# Reading a minibinder's interface with a SET domain methyltransferase

The target is a SET domain-containing protein-lysine N-methyltransferase from Hyphomicrobiales. The site consists mostly of loops, including the target's N-terminal stretch, along with some strand and helix residues.

Target sequence: MKEIVMVPKSRVKKCGSILSDDVGCARRINVRNVTVRDTGGKKGRGVFAARRFLPGEIVVIGLVQRLEKVRTEYTIQMDWNVHAIFEEPAIFSNHSCDPNLAIIPNRFGAYSFIAIREISPNVEVTWDYATSETECVGVSTCLCSAAQCRGTVGGFPKLPRDHPLLTSAFYAPYLQRNPRHLPREIGMLARIVGS

The starting design is a helical minibinder of 93 residues: GLSDEEIVKIYVKAFDKHMEKLKKEGKIKSFKDLDKNYLVDFLVEIGKQQGSEIVNKVLNAIIKEYKVSSSDLLVILKILYENPEYKEVLAFD

The predicted pose of the binder on its target:
């Protein structure tokens, strides 16, 4: 067992309050953290860091604007039959096969997007759509330009079995509880998770 | 009181002392041998006392000092964010 040194609390504060659960507070954090920009012509919009982020920092707090009955190119999948439109800025966050963000569930019933590497100001923040989507519609060719780009914007079944986000379990909880679409990259896989 | 930087230094020094103790006892040769659950438990206790901002600063100081690999970082972050006590820390941010 390790002994933890007791240290006085920092006097350079931290505003802890009931307002930290407030949707308005989440929106203000998003506005402080990122900007939405047009990426130029046909690419549409993207989300860009407004400041430097270190690994582990929350960059975007996803908030559900509304639920949709079917998948669209703007929805984010929260469960096998649950698709959501997130509020700005998250709705405009683009895919990358070599992302600088990963998703975690948040207390608003959505995903937050945390930095998994250092991010400089004005860098586009991206995440791997395959970490939440069982399939993707509307986009067939991936434009992320990553060295390990998969060529298509595919869903969860397209991730290699040894993918770092899979082995670290950095993907949507509903895919972990009921992994109907385990990646097939290394042959056909039987379900190995009981729930 | 103490500044954030002074608090971070105190925690990093405590972590360094523990690492040196484990090396002297022959339990590890380097950070790569460290049980990542130990680091997460250390960070969770910091979060309970100081909040997540201090946790991020301590974690990143450790990442730099010990040259933590990207794969190890992902594991550490996942365990941290799944920890029920750390979820409570984040609820007060």
């Amino acid at each position: 067992m390790k002994e933890i040194v007791m240290v006085p609390k920092s006097r350079v504060k931290k505003c802890g309050s009931i307002l930290s659960d407030d949707v308005g507070c989440a929106r203000r954090i998003n506005v402080r953290n990122v900007t939405v920009r047009d990426t130029g012509g046909k690419k549409g919009r993207g989300v860009f860091a407004a400041r430097r982020f270190l690994p582990g920092e929350i960059v975007v707090i996803g908030l559900v604007q509304r639920l949709e009955k079917v998948r669209t190119e703007y929805t984010i999948q929260m469960d096998w039959n649950v698709h959501a439109i997130f509020e700005e800025p998250a709705i405009f966050s683009n895919h990358s096969c070599d992302p600088n963000l990963a998703i975690i569930p948040n207390r608003f019933g959505a995903y937050s997007f945390i930095a998994i590497r250092e991010i400089s100001p004005n860098v586009e923040v991206t995440w791997d759509y395959a970490t939440s989507e069982t399939e993707c519609v509307g986009v067939s060719t991936c434009l992320c330009s990553a060295a390990q780009c998969r060529g298509t914007v595919g869903g969860f079944p397209k991730l290699p079995r040894d993918h770092p986000l899979l082995t670290s379990a950095f993907y949507a909880p509903y895919l972990q509880r009921n992994p109907r679409h385990l990646p097939r990259e290394i042959g056909m896989l039987a379900r190995i998770v009981g729930s | 009181g103490l500044s954030d930087e002074e608090i971070v230094k105190i925690y990093v020094k405590a972590f360094d002392k523990h690492m040196e103790k484990l090396k002297k006892e022959g339990k590890i040769k380097s950070f790569k041998d460290l049980d990542k659950n130990y680091l997460v438990d250390f960070l969770v206790e910091i979060g309970k006392q100081q909040g997540s901002e201090i946790v991020n600063k301590v974690l990143n100081a450790i990442i730099k000092e010990y040259k933590v690999s990207s794969s190890d970082l992902l594991v550490i972050l996942k365990i941290l964010y799944e920890n029920p006590e750390y979820k409570e820390v984040l609820a007060f941010d």

Every structure and every mutation's effect here comes from computational prediction, not measurement. Mutations are always in the binder, and each candidate is made from the best design so far.

## Tyr38Glu and Asn60Asp

Q: Binder Tyr38, in helix 2, rests against target Lys2, and binder Asn60, in helix 3, against target Leu54. Is the Tyr38Glu, Asn60Asp variant predicted to bind worse?

A: No, better, and both mutations carry forward. Glu38 only grazes target Met1, which binder Phe15 now contacts. Asp60 stays on target Leu54, close to the like charge of Glu118. These contacts offer no clear explanation, and neither mutation can be credited alone.

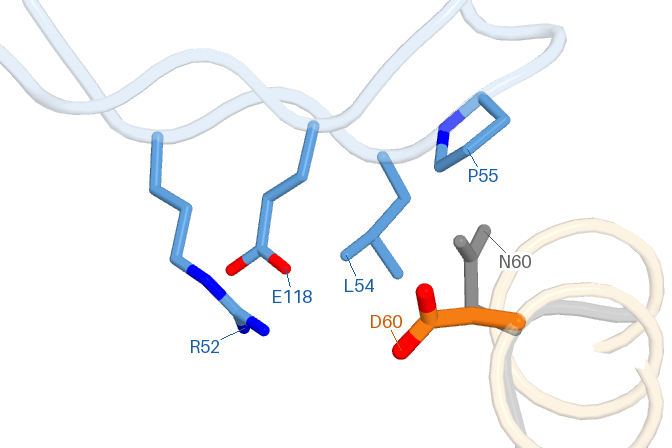
Asn60Asp, with the old side chain gray, the new one orange, and target Arg52, Leu54, Pro55 and Glu118 blue. Only one of the repeated predictions is pictured each time, with dashes for its possible hydrogen bonds; the text follows the consensus of the predictions, so the two can differ.

## Asp60Lys

Q: Binder Asp60 touches target Leu54 and sits near the negatively charged Glu118. Does Asp60Lys damage the interface?

A: Yes, predicted binding suffers greatly. Lys60 keeps the Leu54 contact and forms a salt bridge with target Glu118, but binder Lys64 loses its own bridge to that residue. The two lysines may compete for one partner.

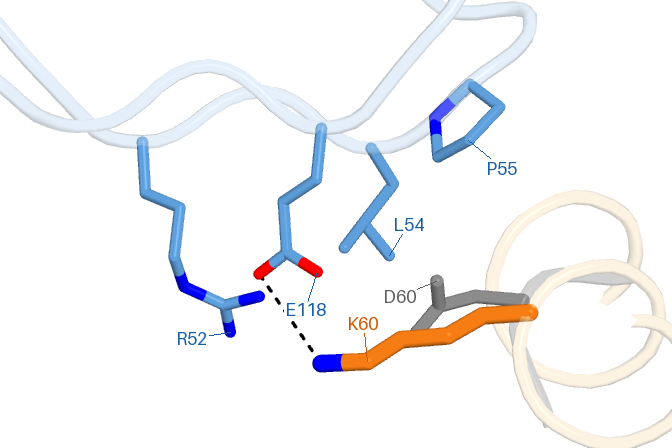
Asp60Lys beside target Arg52, Leu54, Pro55 and Glu118.

## Leu59Val and Lys64Met

Q: In helix 3, binder Leu59 brushes target Pro55, while binder Lys64 pairs with target Glu118 near Arg52. Is Leu59Val with Lys64Met an upgrade?

A: No, it is a large predicted downgrade. The binder cannot be placed reliably, so its new contacts are unknown. Removing the charge, shortening the leucine or both could be responsible.

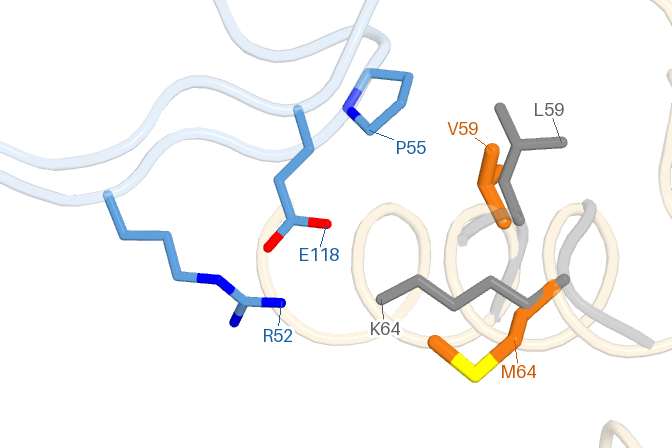
Leu59Val and Lys64Met overlaid on the earlier design's pose, with target Arg52, Pro55 and Glu118.

## Gln50Met

Q: Binder Gln50, in helix 2, hydrogen-bonds to the target backbone at Val7, Pro8 and Ser10, and touches Lys9. Following Gln50Met, how does the binder compare with the best design so far?

A: It is predicted to bind comparably, and Gln50 stays. Methionine gives up the hydrogen bonds but lies against target Val7 and Arg11, which may compensate.

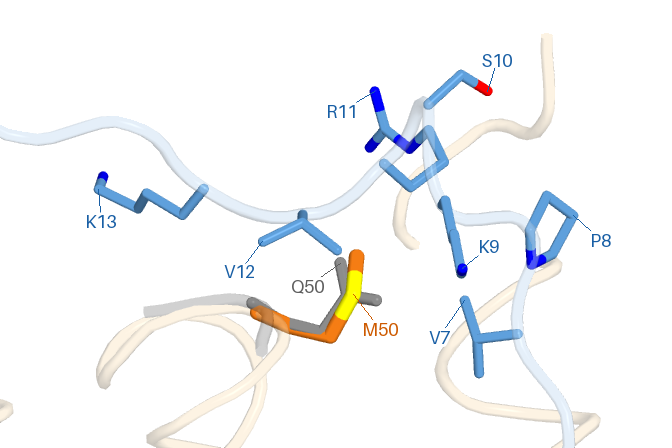
Gln50Met along target residues Val7 through Lys13.

## Lys64Tyr

Q: Binder Lys64 forms a salt bridge with target Glu118, close to the positive Arg52. Lys64Tyr: keep or toss?

A: Toss; predicted binding worsens. Tyr64 finds no stable partner on the target, suggesting that the salt bridge is worth more than relief from the nearby like charge.

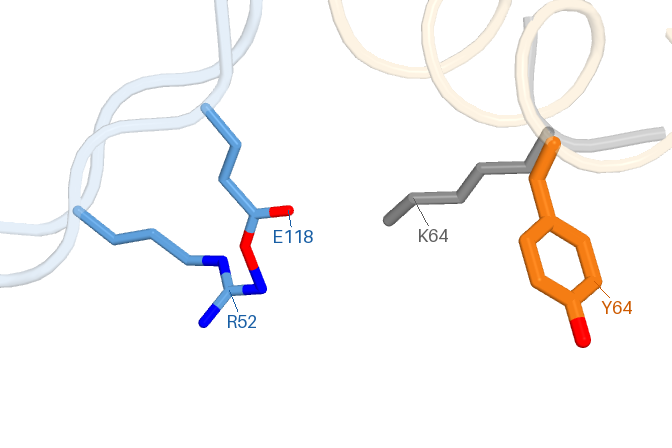
Lys64Tyr with target Arg52 and Glu118.

## Leu2Trp and Asp60Leu

Q: Leu2, in the binder's opening loop, touches target Pro8, and binder Asp60 touches target Leu54. Is the Leu2Trp, Asp60Leu variant expected to bind worse?

A: Yes, far worse. Both contacts persist, and Trp2 adds a backbone hydrogen bond to target Arg11, but binder Leu77 leaves target Gly56. Leucine may suit the charged surroundings of position 60 poorly, though the two mutations are not separated here.

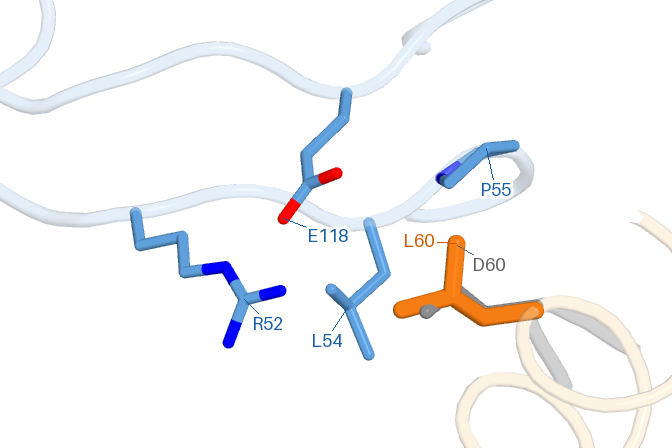
Asp60Leu among target Arg52, Leu54, Pro55 and Glu118.

## Asp60Val

Q: Binder Asp60 lies on target Leu54, near Glu118. Would Asp60Val harm the interface?

A: Yes, modelled binding suffers badly. Val60 still meets target Leu54, so that contact is evidently not enough. Valine cannot hydrogen-bond through its side chain and is a poor helix former; either might matter.

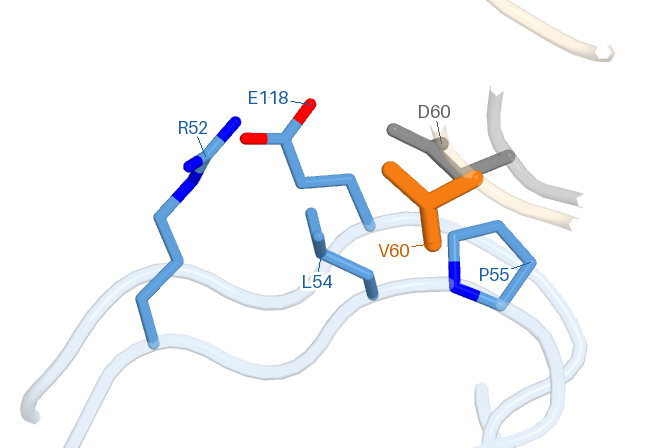
Asp60Val facing target Arg52, Leu54, Pro55 and Glu118.

## Leu74Asp and Ala91Met

Q: Binder Leu74, in helix 4, sits among target Ile116, Pro164, Leu165 and Phe170. Binder Ala91, in helix 5, grazes target Arg107. Is Leu74Asp with Ala91Met an upgrade?

A: No, it is a steep predicted downgrade, with no trustworthy bound arrangement. Burying a charge in a hydrophobic patch is the likely cost, although Ala91Met may contribute.

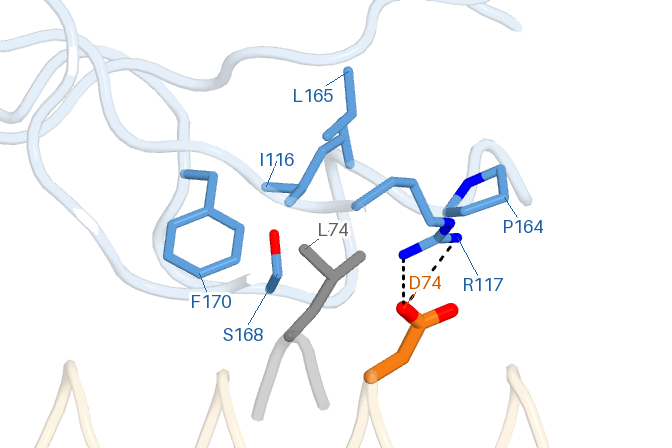
Leu74Asp with target Ile116, Pro164, Leu165 and Phe170.

## His18Val

Q: Binder His18, in helix 1, leans on target Met1. How does the binder compare after His18Val?

A: It is predicted to bind far worse, and its position on the target becomes uncertain. Valine may be too short to reach Met1, or may unsettle the helix.

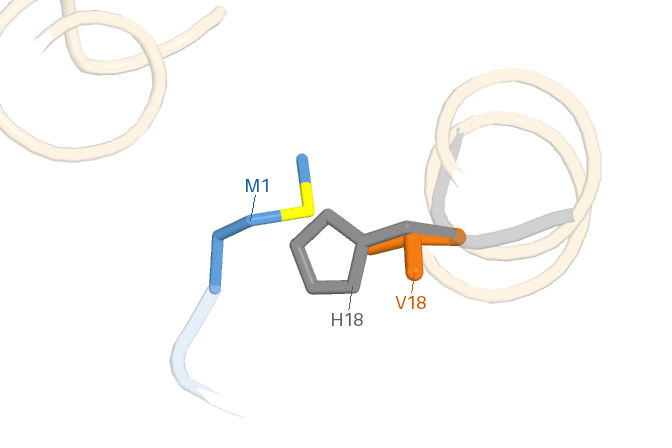
His18Val superimposed on the earlier design's pose, beside target Met1.

## Gln49Tyr and Ala91Glu

Q: Binder Gln49, in helix 2, skims target Ile4, Val5, Val7 and Lys9, while binder Ala91 just reaches target Arg107. Gln49Tyr with Ala91Glu: keep or toss?

A: Either; predicted binding is about the same, and neither carries forward. Tyr49 settles on target Val5 and Met6, while Glu91 remains peripheral. Gains and losses along the target's N-terminal stretch may cancel.

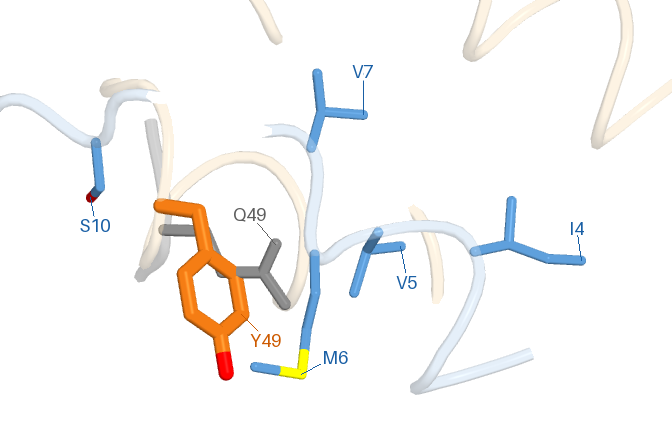
Gln49Tyr beside target Ile4, Val5, Met6 and Val7.

## Asp60Tyr

Q: Binder Asp60 contacts target Leu54, with Glu118 nearby. Is the Asp60Tyr variant predicted to bind worse?

A: No, better, and it becomes the best design so far. Tyr60 lies against target Leu54, Pro55 and Glu118 and hydrogen-bonds to Arg52 and Glu118. A broad ring with a polar tip probably serves both the nonpolar surface and its charged rim, as lysine, leucine and valine apparently cannot.

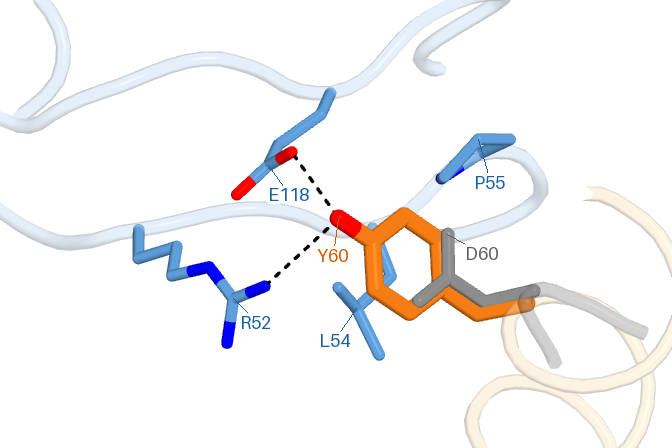
Asp60Tyr with target Arg52, Leu54, Pro55 and Glu118.

## Tyr11Ile and Phe42Tyr

Q: Binder Tyr11, in helix 1, touches target Val5 and Val7; binder Phe42, in helix 2, touches target Met1. Do Tyr11Ile and Phe42Tyr damage the interface?

A: No, predicted binding holds, though the pair is not adopted. Ile11 retains only target Val7, while Tyr42 adds target Ile4, plausibly an even trade.

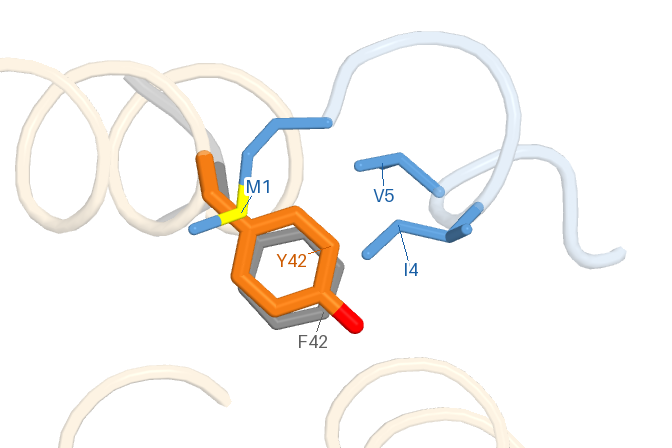
Phe42Tyr near target Met1, Ile4 and Val5.

## Phe92Asn

Q: Binder Phe92, in helix 5, makes glancing contact with target Ser17. Is Phe92Asn an upgrade?

A: No, it is a predicted sideways move, so Phe92 stays. Asn92 has no lasting target contact, but there is probably little to lose.

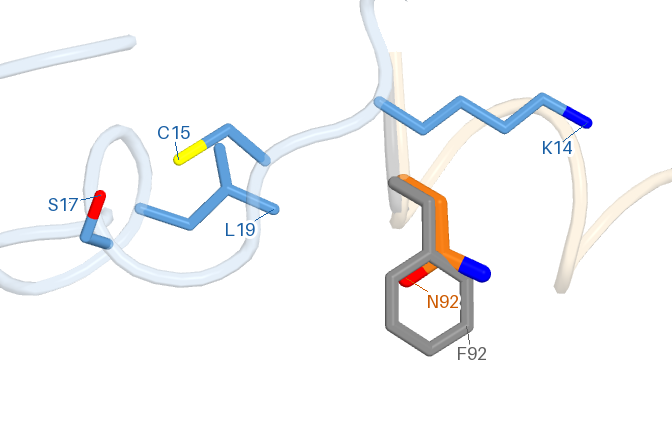
Phe92Asn with target Lys14, Cys15, Ser17 and Leu19.

## Leu2Asn

Q: Binder Leu2 rests on target Pro8 and makes a backbone hydrogen bond to Arg11. Following Leu2Asn, how does binding compare?

A: It is computed to be comparable, and Leu2 remains. Asn2 only brushes target Pro8, suggesting that this end of the binder contributes little.

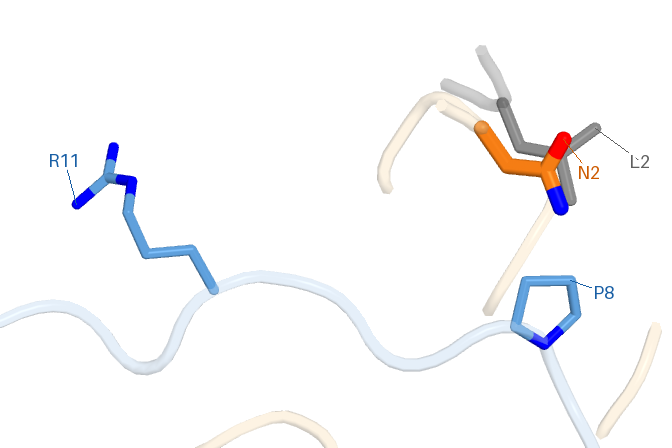
Leu2Asn beside target Pro8 and Arg11.

## Glu38Gln

Q: Binder Glu38 scarcely reaches target Met1. Glu38Gln: keep or toss?

A: Either; modelled binding is essentially unaffected, and Glu38 stays. Glutamine makes the same faint contact, so the negative charge seems unnecessary here.

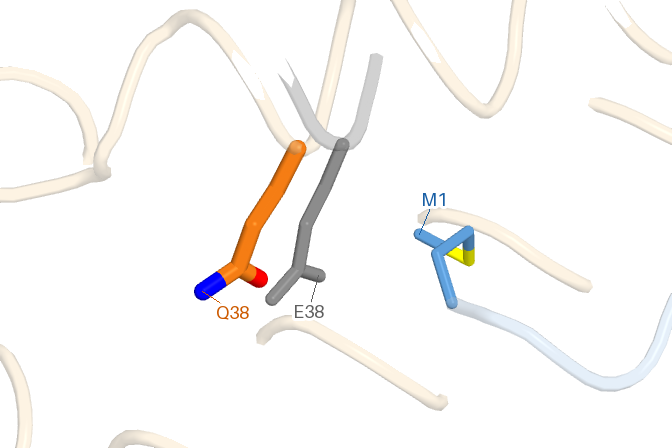
Glu38Gln near target Met1.

## Asn56Leu

Q: Binder Asn56, in helix 3, lies against target Glu57. Is the Asn56Leu variant expected to bind worse?

A: No, about equally, and it is not carried forward. Leu56 adds target Gly56, perhaps offset by binder Ile63 and Leu77 losing touch with target Pro55 and Ile116, respectively.

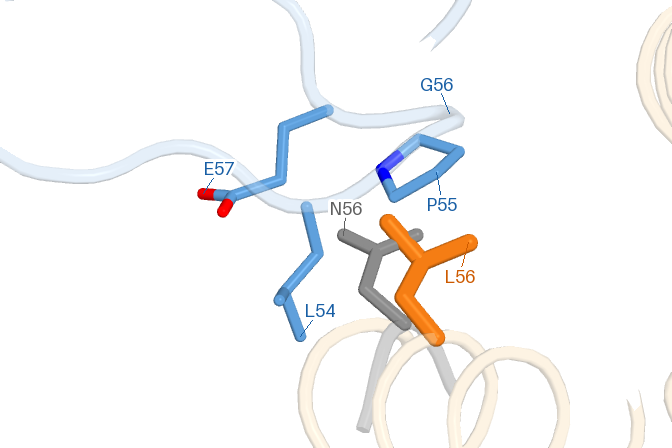
Asn56Leu along target Leu54, Pro55, Gly56 and Glu57.

## Tyr81His

Q: Binder Tyr81, in helix 4, hydrogen-bonds to the backbone of target Gly56 and contacts Gly56, Ile58, Ile104 and Ile114. Does Tyr81His damage the interface?

A: No, it is predicted to benefit binding, and it is kept. His81 preserves the hydrogen bond and the contacts with target Ile104 and Ile114. Among other gains, binder Leu77 reaches target Pro55. The smaller ring may let helix 4 sit more snugly.

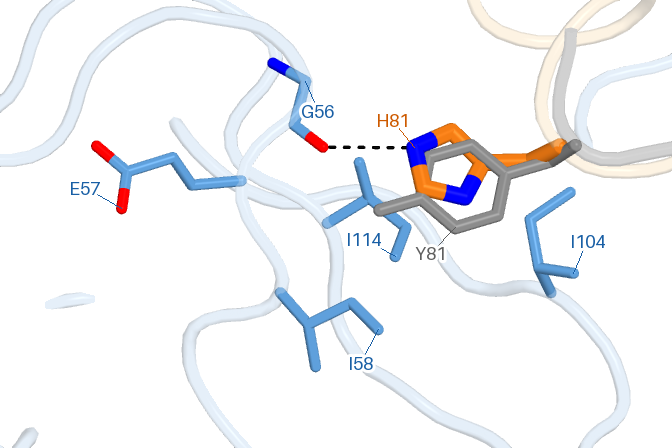
Tyr81His with target Gly56, Ile58, Ile104 and Ile114.

## Tyr38Glu, Asn60Tyr and Tyr81His together

The best design overall carries these three mutations and is predicted to bind far better than the start, with a confidently modelled interface.

Final sequence: GLSDEEIVKIYVKAFDKHMEKLKKEGKIKSFKDLDKNELVDFLVEIGKQQGSEIVNKVLYAIIKEYKVSSSDLLVILKILHENPEYKEVLAFD

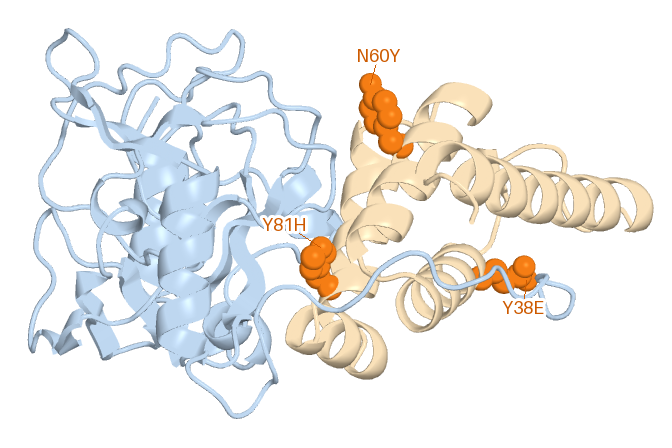
The whole final complex, with the target pale blue, the binder pale orange and side chains that differ from the start as orange spheres.

## What this target wants

The predictions favor a hydrophobic face on binder helix 4, with Leu74 and Leu77 against target Ile116 and Phe170. Binder Lys78 and His81 add hydrogen bonds to the target backbone at Ala169 and Gly56, and histidine is preferred to tyrosine at position 81.

On helix 3, they favor tyrosine at position 60, covering target Leu54 and Pro55 while hydrogen-bonding to Glu118. Lysine outperforms tyrosine at binder position 64 alongside Asp60, although its salt bridge is absent from the final interface. Against the target's N-terminal stretch, binder His18 is worth preserving, whereas positions 2, 11, 38, 42, 49 and 50 show some tolerance.

The predictions argue against lysine or valine at binder position 60 and valine at 18. Less certainly, because each comes with a second mutation, they also disfavor leucine at 60 and a negative charge at 74.